Scientist: What surface does this nanobody cover on its target, a beta-lactamase from Campylobacterota?

The target sequence, possibly a single domain, is MIQKAVDMFEKDRYEEALPIFKQLAKDGNAEAMYYLGMMYYEGWGVEKDEKAAVEWWKKANRRGSLDAKYMLQIICATSSVFARE

The starting binder is EVQLVESGGGVVQPGGSLRLSCAASGFRLRTFIMYWYRQAAGIERELIASITPIGITHYVDSVKGRFTISRDNSENTMYLQMNSLRAEDTGLYYCAKLRNTSEGGGSDNLADNLVWGQGTLVTVSS

This is the structural model for those sequences.
Amino acid sequence: MIQKAVDMFEKDRYEEALPIFKQLAKDGNAEAMYYLGMMYYEGWGVEKDEKAAVEWWKKANRRGSLDAKYMLQIICATSSVFARE
Amino acid sequence: EVQLVESGGGVVQPGGSLRLSCAASGFRLRTFIMYWYRQAAGIERELIASITPIGITHYVDSVKGRFTISRDNSENTMYLQMNSLRAEDTGLYYCAKLRNTSEGGGSDNLADNLVWGQGTLVTVSS
């Protein structure tokens, strides 16, 4: 299931991948949460929403996503939006 | 299977330039954070640059303005352009990617959670 969504994502088929990632995230899949964070940050298959992206990456990090942990650190270091929090 | 292969190292004089390459296989590098590290003799590997899937880059102060990280997603290859090289830049250069481990408790130390290439040697000497 996750690999199917990732394959679609890698071919820029974001609107097809989105509902699969959402269901996997609802089921607790941290990798799917990571991909949702990317989609919201860039506006891939959804309206761009940087705050939603950060919330997805926080969830992914709590579920053990190392990519999400370090994305949050990098974004914090380069963006003033999250520096106060 | 994730594999990373560095190339482009060599011997250059101070002030010279080199471009390192990191060829990735087993994953699409556009989706993941990618790292460059270096290791001088007798010390731990040091993070020097990173690039995110969304194009945000970070550099340690010692290389800012001299080194540029970039990638070519169609070639699945990351690069490190090194300009104005100095003797203290001598060392083994590694590219790295986080393990795909959403399961299990890893170390909080970044380096402990990375997959590494074999390294490519850069020697800056007159």

Colleague: A mostly helical face, with aromatic and aliphatic side chains among charged ones. Every structure and outcome here is predicted, and no binding has been measured. Numbering runs sequentially along each chain, without an antibody scheme. Mutations are in the binder, and each variant is compared with its parent, the best design so far.

Scientist: Does p.Asn100Ser, in CDR3, strengthen or weaken the complex?

Colleague: It strengthens the predicted complex, and this variant becomes the parent. Asn100 only grazes target Glu31, and the smaller serine has no steady partner, so the contacts don't explain the gain.

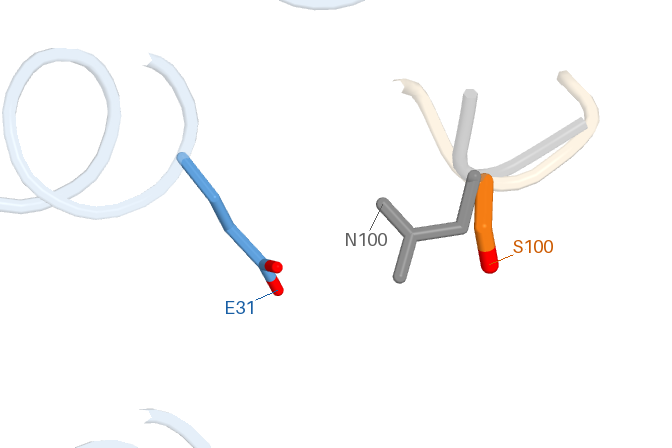
The p.Asn100Ser site near target Glu31, with the old side chain gray, the new one orange and target residues blue. Dashes in these pictures mark polar contacts in a single prediction; only those that persist from model to model count as bonds in the text.

Scientist: True or false: with p.Asp108Thr, also in CDR3, the binder falls behind its parent.

Colleague: False; predicted binding is about the same, so the parent stays. A salt bridge to target Lys69 gives way to a backbone hydrogen bond, while the bond to target Tyr70 persists. The charge seems dispensable.

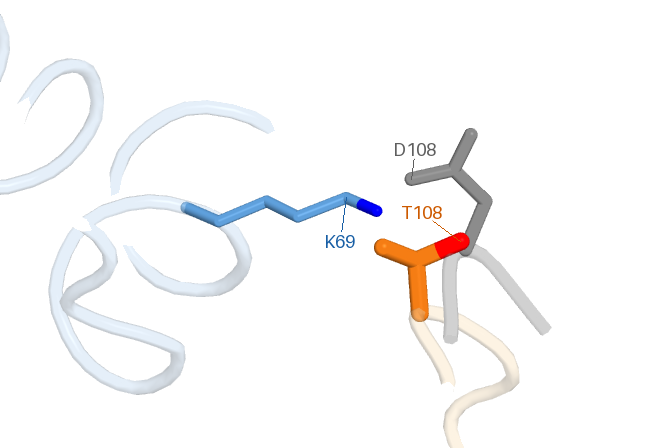
The p.Asp108Thr site with target Lys69.

Scientist: Would p.Thr101Ser/p.Glu103Asp tighten or loosen the grip?

Colleague: Neither, in the prediction, and neither mutation is kept. CDR3 position 101 shifts from target Ser65 to Leu66, and the shorter Asp103 loses a salt bridge to target Arg63, apparently at little net cost.

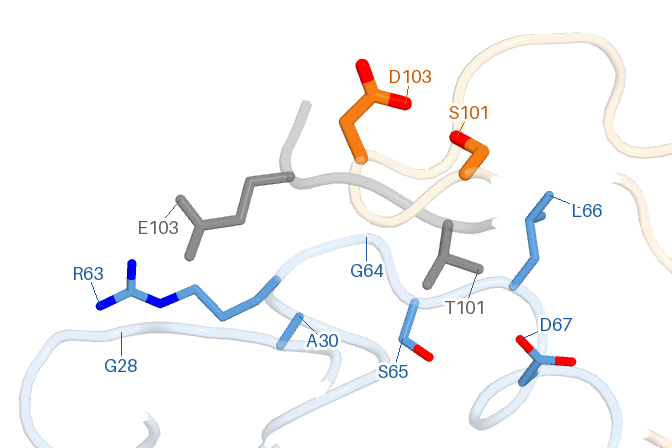
The p.Thr101Ser/p.Glu103Asp sites with target Arg63, Ser65 and Leu66.

Scientist: Does binding survive p.Asp108Ser/p.Leu110Phe intact?

Colleague: No, it is predicted to weaken. Ser108 loses the links to target Lys69 and Tyr70, while Phe110 still rests against that tyrosine but lacks leucine's backbone hydrogen bond. Losing these together may loosen CDR3.

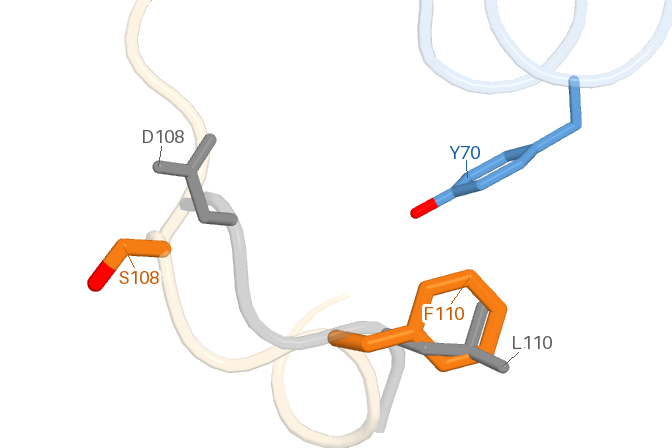
The p.Asp108Ser/p.Leu110Phe sites with target Tyr70, the old binder overlaid on the new pose.

Scientist: Is p.Thr52Tyr/p.Thr57Gln, in CDR2, expected to keep, gain or lose binding?

Colleague: It is expected to gain a great deal, and both mutations carry forward. Thr52 touches target Met71 and Ile74, whereas Tyr52 touches only Ile74. Thr57 skims target Thr78, and Gln57 has no steady contact. Elsewhere, binder Ser102 picks up target Gly64 and Leu66. The ring may cover hydrophobic surface better, but neither mutation can take sole credit.

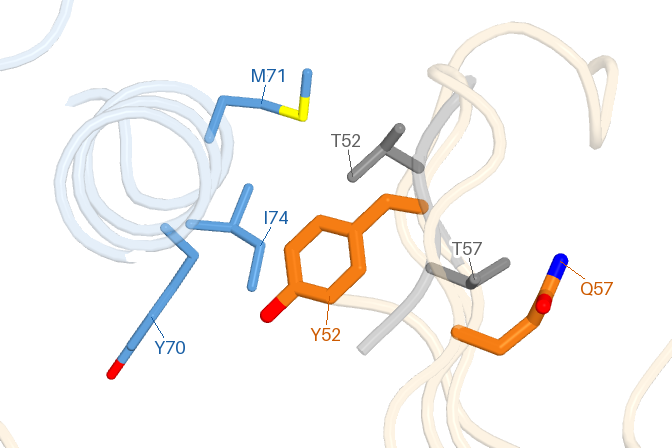
The p.Thr52Tyr/p.Thr57Gln sites with target Tyr70, Met71 and Ile74.

Scientist: Is p.Pro53Asn/p.Asp108Glu an improvement or a regression?

Colleague: A large predicted regression. Pro53 in CDR2 lies against target Met38 and Met71; asparagine loses Met71 and hydrogen-bonds to target Tyr34. Glu108 turns a marginal contact with target Lys69 into a salt bridge. The new polar links may be poor compensation for proline's fit.

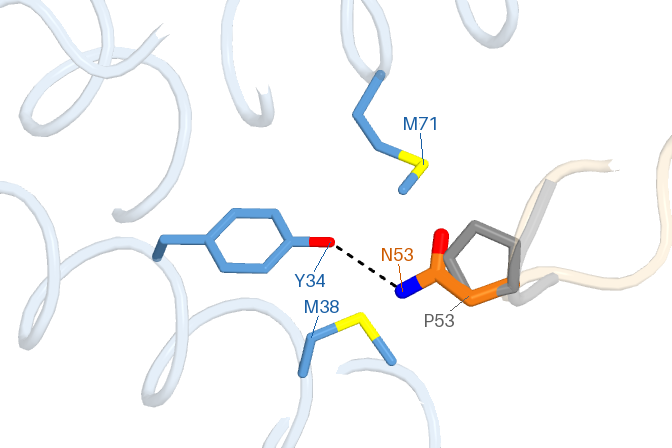
The p.Pro53Asn site with target Tyr34, Met38 and Met71.

Scientist: Does p.Ser102Met strengthen or weaken the complex?

Colleague: It does neither in the model, so serine stays. Both residues contact target Leu66 and bond to the backbone of target Gly64. Methionine does so through its own backbone, suggesting that the hydroxyl is replaceable.

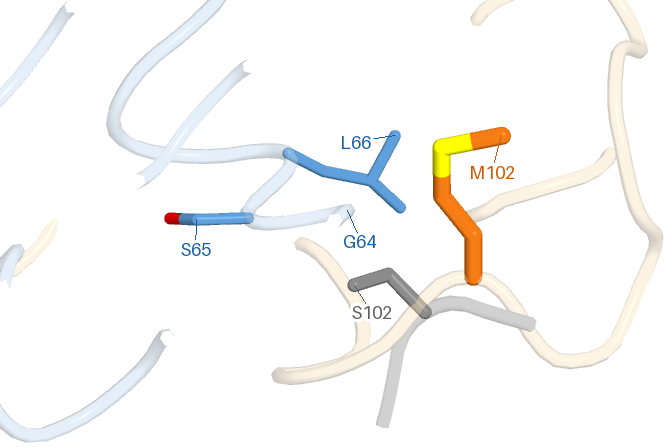
The p.Ser102Met site with target Gly64, Ser65 and Leu66.

Scientist: True or false: p.Tyr52Phe/p.Ser102Ala binds less well than the parent.

Colleague: True, according to the prediction. Phe52 keeps target Ile74 and adds Tyr70 and Met71, while Ala102 still engages target Gly64 and Leu66. Binder Arg30 loses a hydrogen bond to target Phe9, but the contacts at the mutated sites offer no clear explanation.

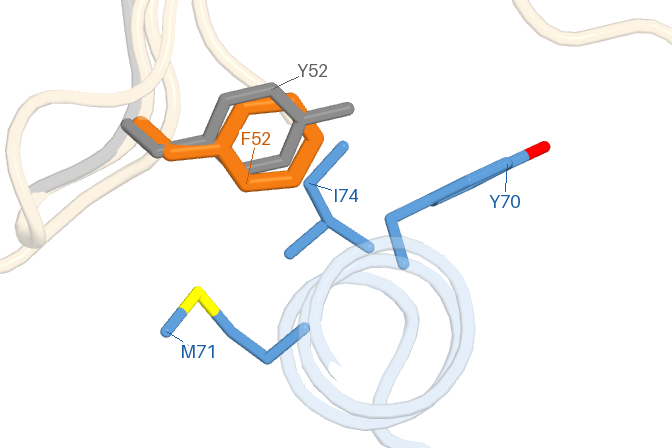
The p.Tyr52Phe site with target Tyr70, Met71 and Ile74.

Scientist: Would p.Pro53Gly tighten or loosen the grip?

Colleague: It greatly loosens the modelled grip. Glycine hardly reaches target Met38 and Met71, and binder Ser102 loses its contacts too. Proline probably supplies both a nonpolar surface for the methionines and a rigidity that glycine lacks.

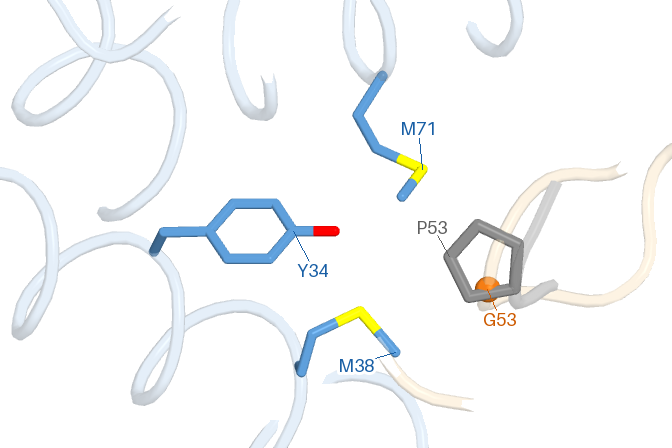
The p.Pro53Gly site with target Tyr34, Met38 and Met71.

Scientist: Does binding survive p.Arg30Lys/p.Tyr52Asp intact?

Colleague: No, predicted binding falls sharply. In CDR1, Lys30 retains arginine's links to target Asp12 and Tyr14 but misses the backbone of target Phe9. Asp52 still meets target Ile74, putting a charge against a hydrophobic side chain. Either change could be costly.

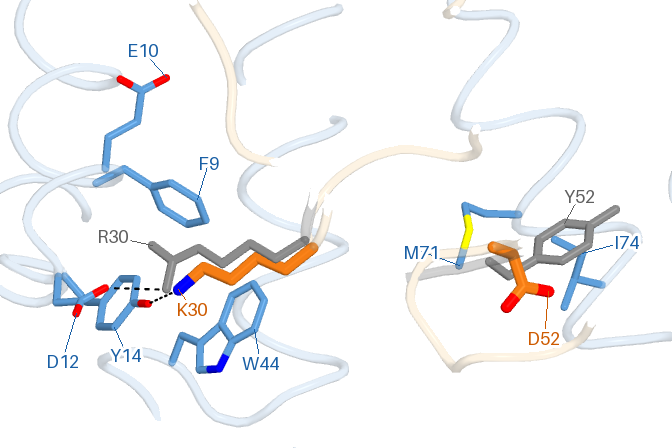
The p.Arg30Lys/p.Tyr52Asp sites with target Phe9, Asp12, Tyr14 and Ile74.

Scientist: Should I expect p.Thr31Val/p.His58Gln to keep, gain or lose binding?

Colleague: Expect a gain; this becomes the parent. Val31 keeps threonine's contacts with target Phe9 and Tyr35 and its backbone bond to target Tyr34, and now packs against Tyr34 too. Replacing a hydroxyl with a methyl plausibly suits those rings. However, Gln58 reaches target Ile74 where histidine has no steady contact, so both may contribute.

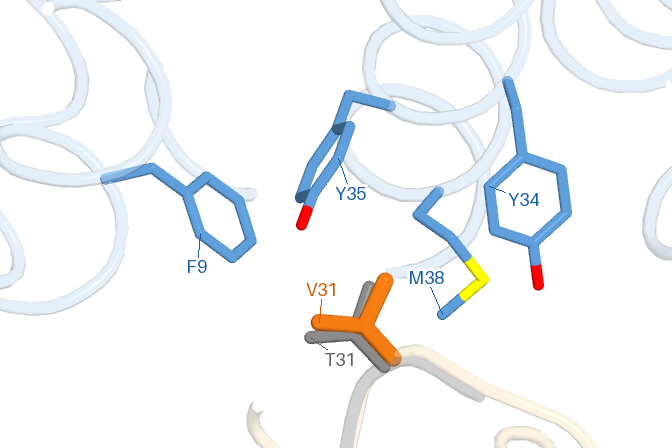
The p.Thr31Val site with target Phe9, Tyr34, Tyr35 and Met38.

Scientist: For binding, is p.Arg30Val/p.Ile56Thr an improvement or a regression?

Colleague: A predicted regression. Val30 gives up arginine's network with target Phe9, Asp12 and Tyr14, though binder Arg28 takes over the last two, perhaps softening the loss. In CDR2, Thr56 keeps target Ile74 but loses Thr78.

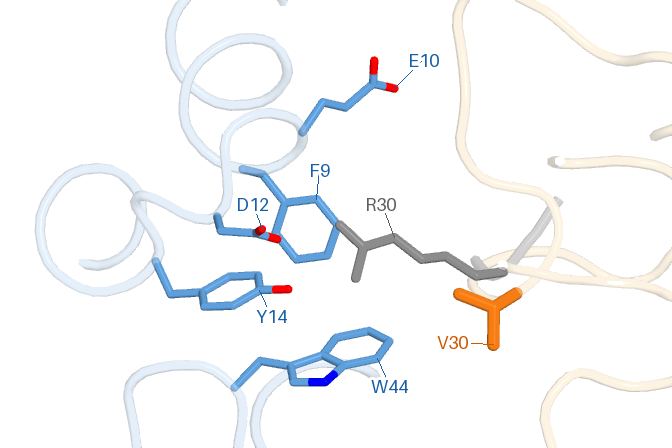
The p.Arg30Val site with target Phe9, Asp12, Tyr14 and Trp44.

Scientist: Does p.Val31Tyr/p.Ile54Arg strengthen or weaken the complex?

Colleague: It severely weakens the predicted complex. Tyr31 trades packing against target Tyr34 and Tyr35 for Trp44, and binder Arg30 loses two hydrogen bonds, possibly through crowding. Arg54 keeps target Tyr41 but leaves Met71, gaining a salt bridge to target Glu50 while approaching the like charge of target Lys48.

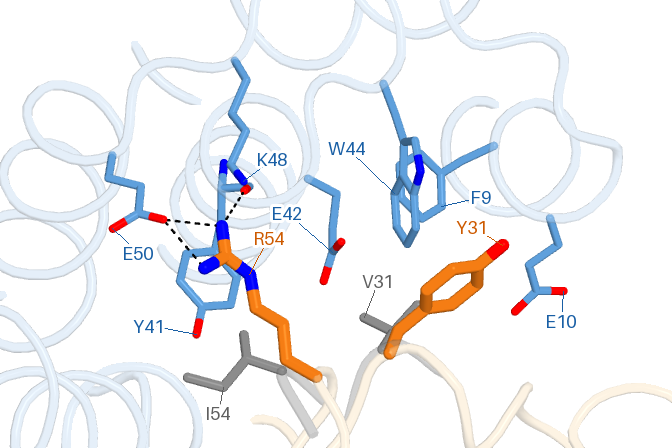
The p.Val31Tyr/p.Ile54Arg sites with target Phe9, Tyr41, Trp44, Lys48 and Glu50.

Scientist: True or false: p.Phe32Asn/p.Ile56Ser no longer binds as well as the parent.

Colleague: True, its computed binding is weaker. Phe32 lies against target Tyr34, Tyr35 and Asp67, whereas asparagine merely brushes Asp67. Ser56 retains target Ile74 but not Thr78. Both mutations remove nonpolar bulk, which probably leaves the interface less well filled.

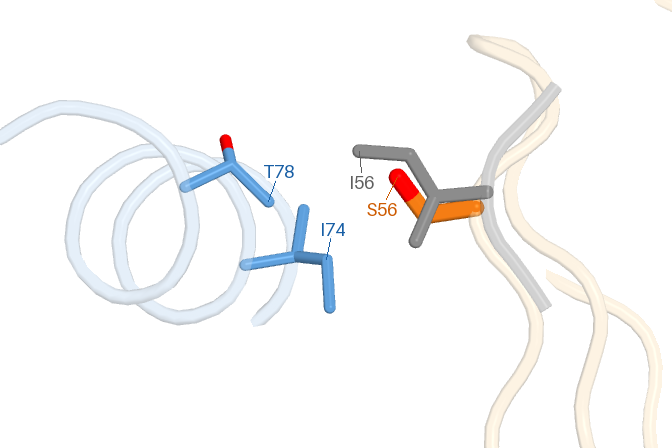
The p.Ile56Ser site with target Ile74 and Thr78.

Scientist: Would p.Phe32Tyr/p.Leu98Phe tighten or loosen the grip?

Colleague: Loosen it, the model predicts. Tyr32 adds hydrogen bonds to target Glu31 and Tyr35 but loses Asp67. In CDR3, Phe98 meets target Leu66, Asp67 and Tyr70, just as leucine does. Burying a hydroxyl or fitting a larger ring may cost more than the new bonds return.

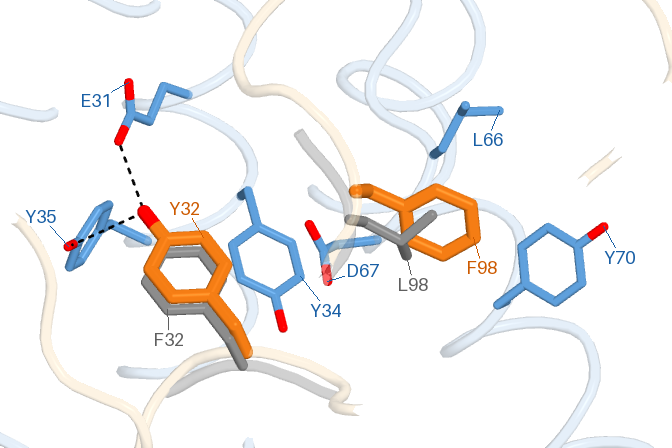
The p.Phe32Tyr/p.Leu98Phe sites with target Glu31, Tyr35, Leu66, Asp67 and Tyr70.

Scientist: Does binding survive p.Arg30Tyr/p.Ile56His intact?

Colleague: No, it weakens in the prediction. Tyr30 leans on target Trp44 in place of arginine's bonds to target Phe9, Asp12 and Tyr14, and His56 holds target Ile74 without Thr78. A neutral ring seems a poor substitute for arginine, though the two effects aren't separated.

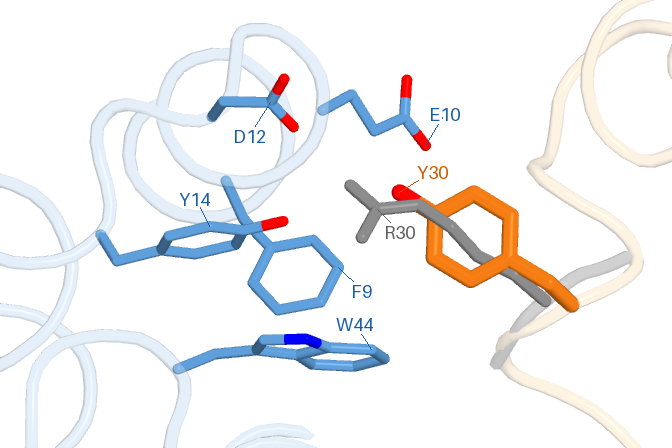
The p.Arg30Tyr site with target Phe9, Asp12, Tyr14 and Trp44.

Scientist: Is p.Val31Trp/p.Asn113Phe expected to keep, gain or lose binding?

Colleague: A large loss is expected. Trp31 shifts its packing from target Tyr34 and Tyr35 to Glu10 and Trp44, and binder Arg30 loses target Phe9 and Asp12. CDR3 position 113 touches target Leu66 either way. The resemblance to the Tyr31 variant suggests that bulk here displaces the neighbouring arginine.

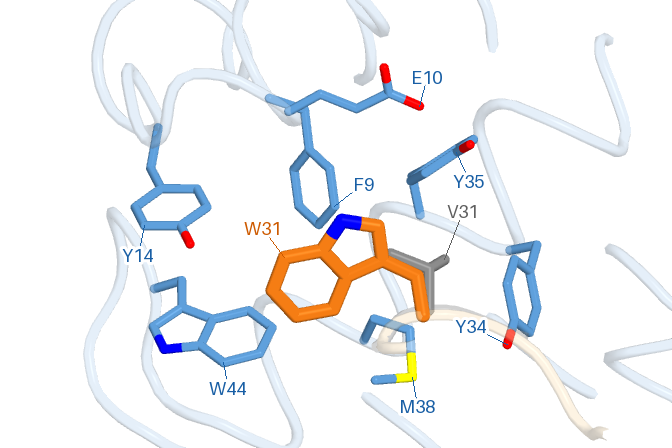
The p.Val31Trp site with target Phe9, Glu10, Tyr34, Tyr35 and Trp44.

Scientist: Is p.Ile33Asn/p.Thr101Gln an improvement or a regression?

Colleague: A regression in modelled binding. In CDR1, Asn33 still hydrogen-bonds to target Asp67 but loses isoleucine's packing against target Tyr70 and Met71, a surface likely to prefer a nonpolar partner. Gln101 also drops threonine's contacts with target Gly64 and Ser65.

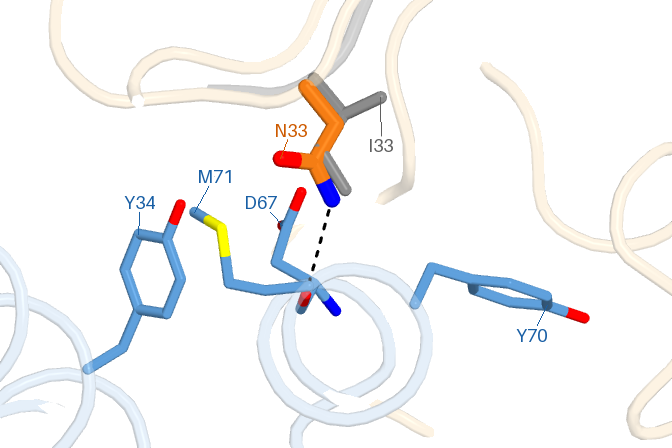
The p.Ile33Asn site with target Tyr34, Asp67, Tyr70 and Met71.

Scientist: Does p.Tyr52Phe alone strengthen or weaken the complex?

Colleague: Neither, by prediction, so tyrosine stays. Phenylalanine keeps target Ile74 and adds Tyr70 and Met71, and the hydroxyl appears unnecessary. That points to p.Ser102Ala, or the combination, for the earlier paired loss, although the parent now differs.

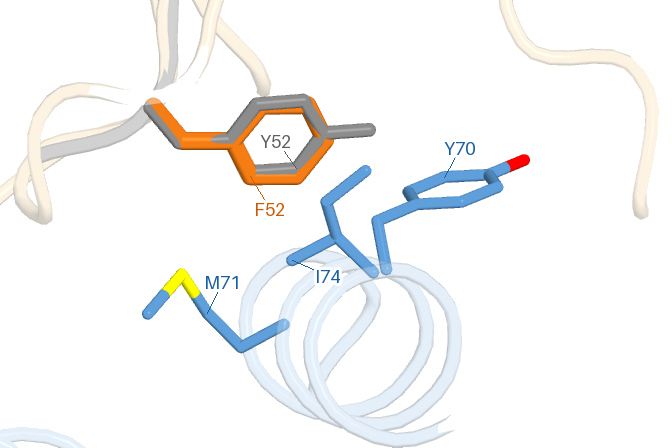
The p.Tyr52Phe site with target Tyr70, Met71 and Ile74.

Scientist: Which design comes out best overall?

Colleague: The one carrying p.Thr31Val/p.Thr52Tyr/p.Thr57Gln/p.His58Gln/p.Asn100Ser, predicted to bind far better than the start.

Its sequence is EVQLVESGGGVVQPGGSLRLSCAASGFRLRVFIMYWYRQAAGIERELIASIYPIGIQQYVDSVKGRFTISRDNSENTMYLQMNSLRAEDTGLYYCAKLRSTSEGGGSDNLADNLVWGQGTLVTVSS

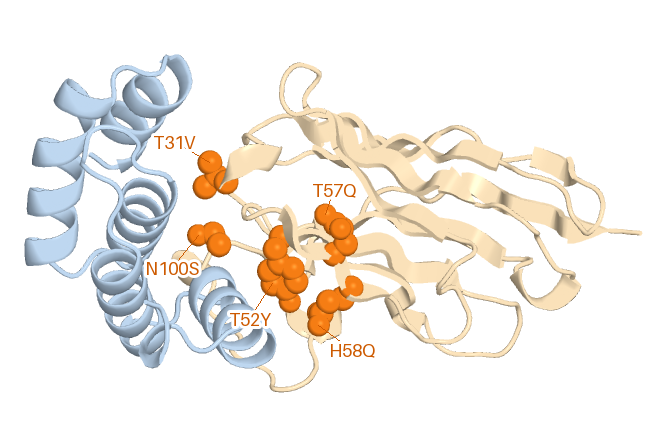
The final complex, with the target pale blue, the binder pale orange and side chains that differ from the start as orange spheres.

Scientist: What does this target want from a binder?

Colleague: In CDR1, the predictions favor arginine at 30 for target Phe9, Asp12 and Tyr14. They favor compact valine at 31 and phenylalanine at 32 against target Tyr34 and Tyr35, then isoleucine at 33 against target Tyr70 and Met71.

In CDR2, the clearest preference is proline at 53, against target Met38 and Met71. Around it, the favored designs have an aromatic ring at 52, isoleucines at 54 and 56, and glutamine at 58, together covering target Tyr41, Met71, Ile74 and Thr78.

In CDR3, they keep leucines at 98 and 110 against target Tyr70 and prefer serine to asparagine at 100, while the salt bridges from 103 and 108 look optional.

Many of these preferences are inferred from paired mutations. With that caution, the predictions favor avoiding large rings at 31, glycine at 53, replacement of Arg30, and trading snug nonpolar packing for polar or charged groups, even ones that add a hydrogen bond or salt bridge.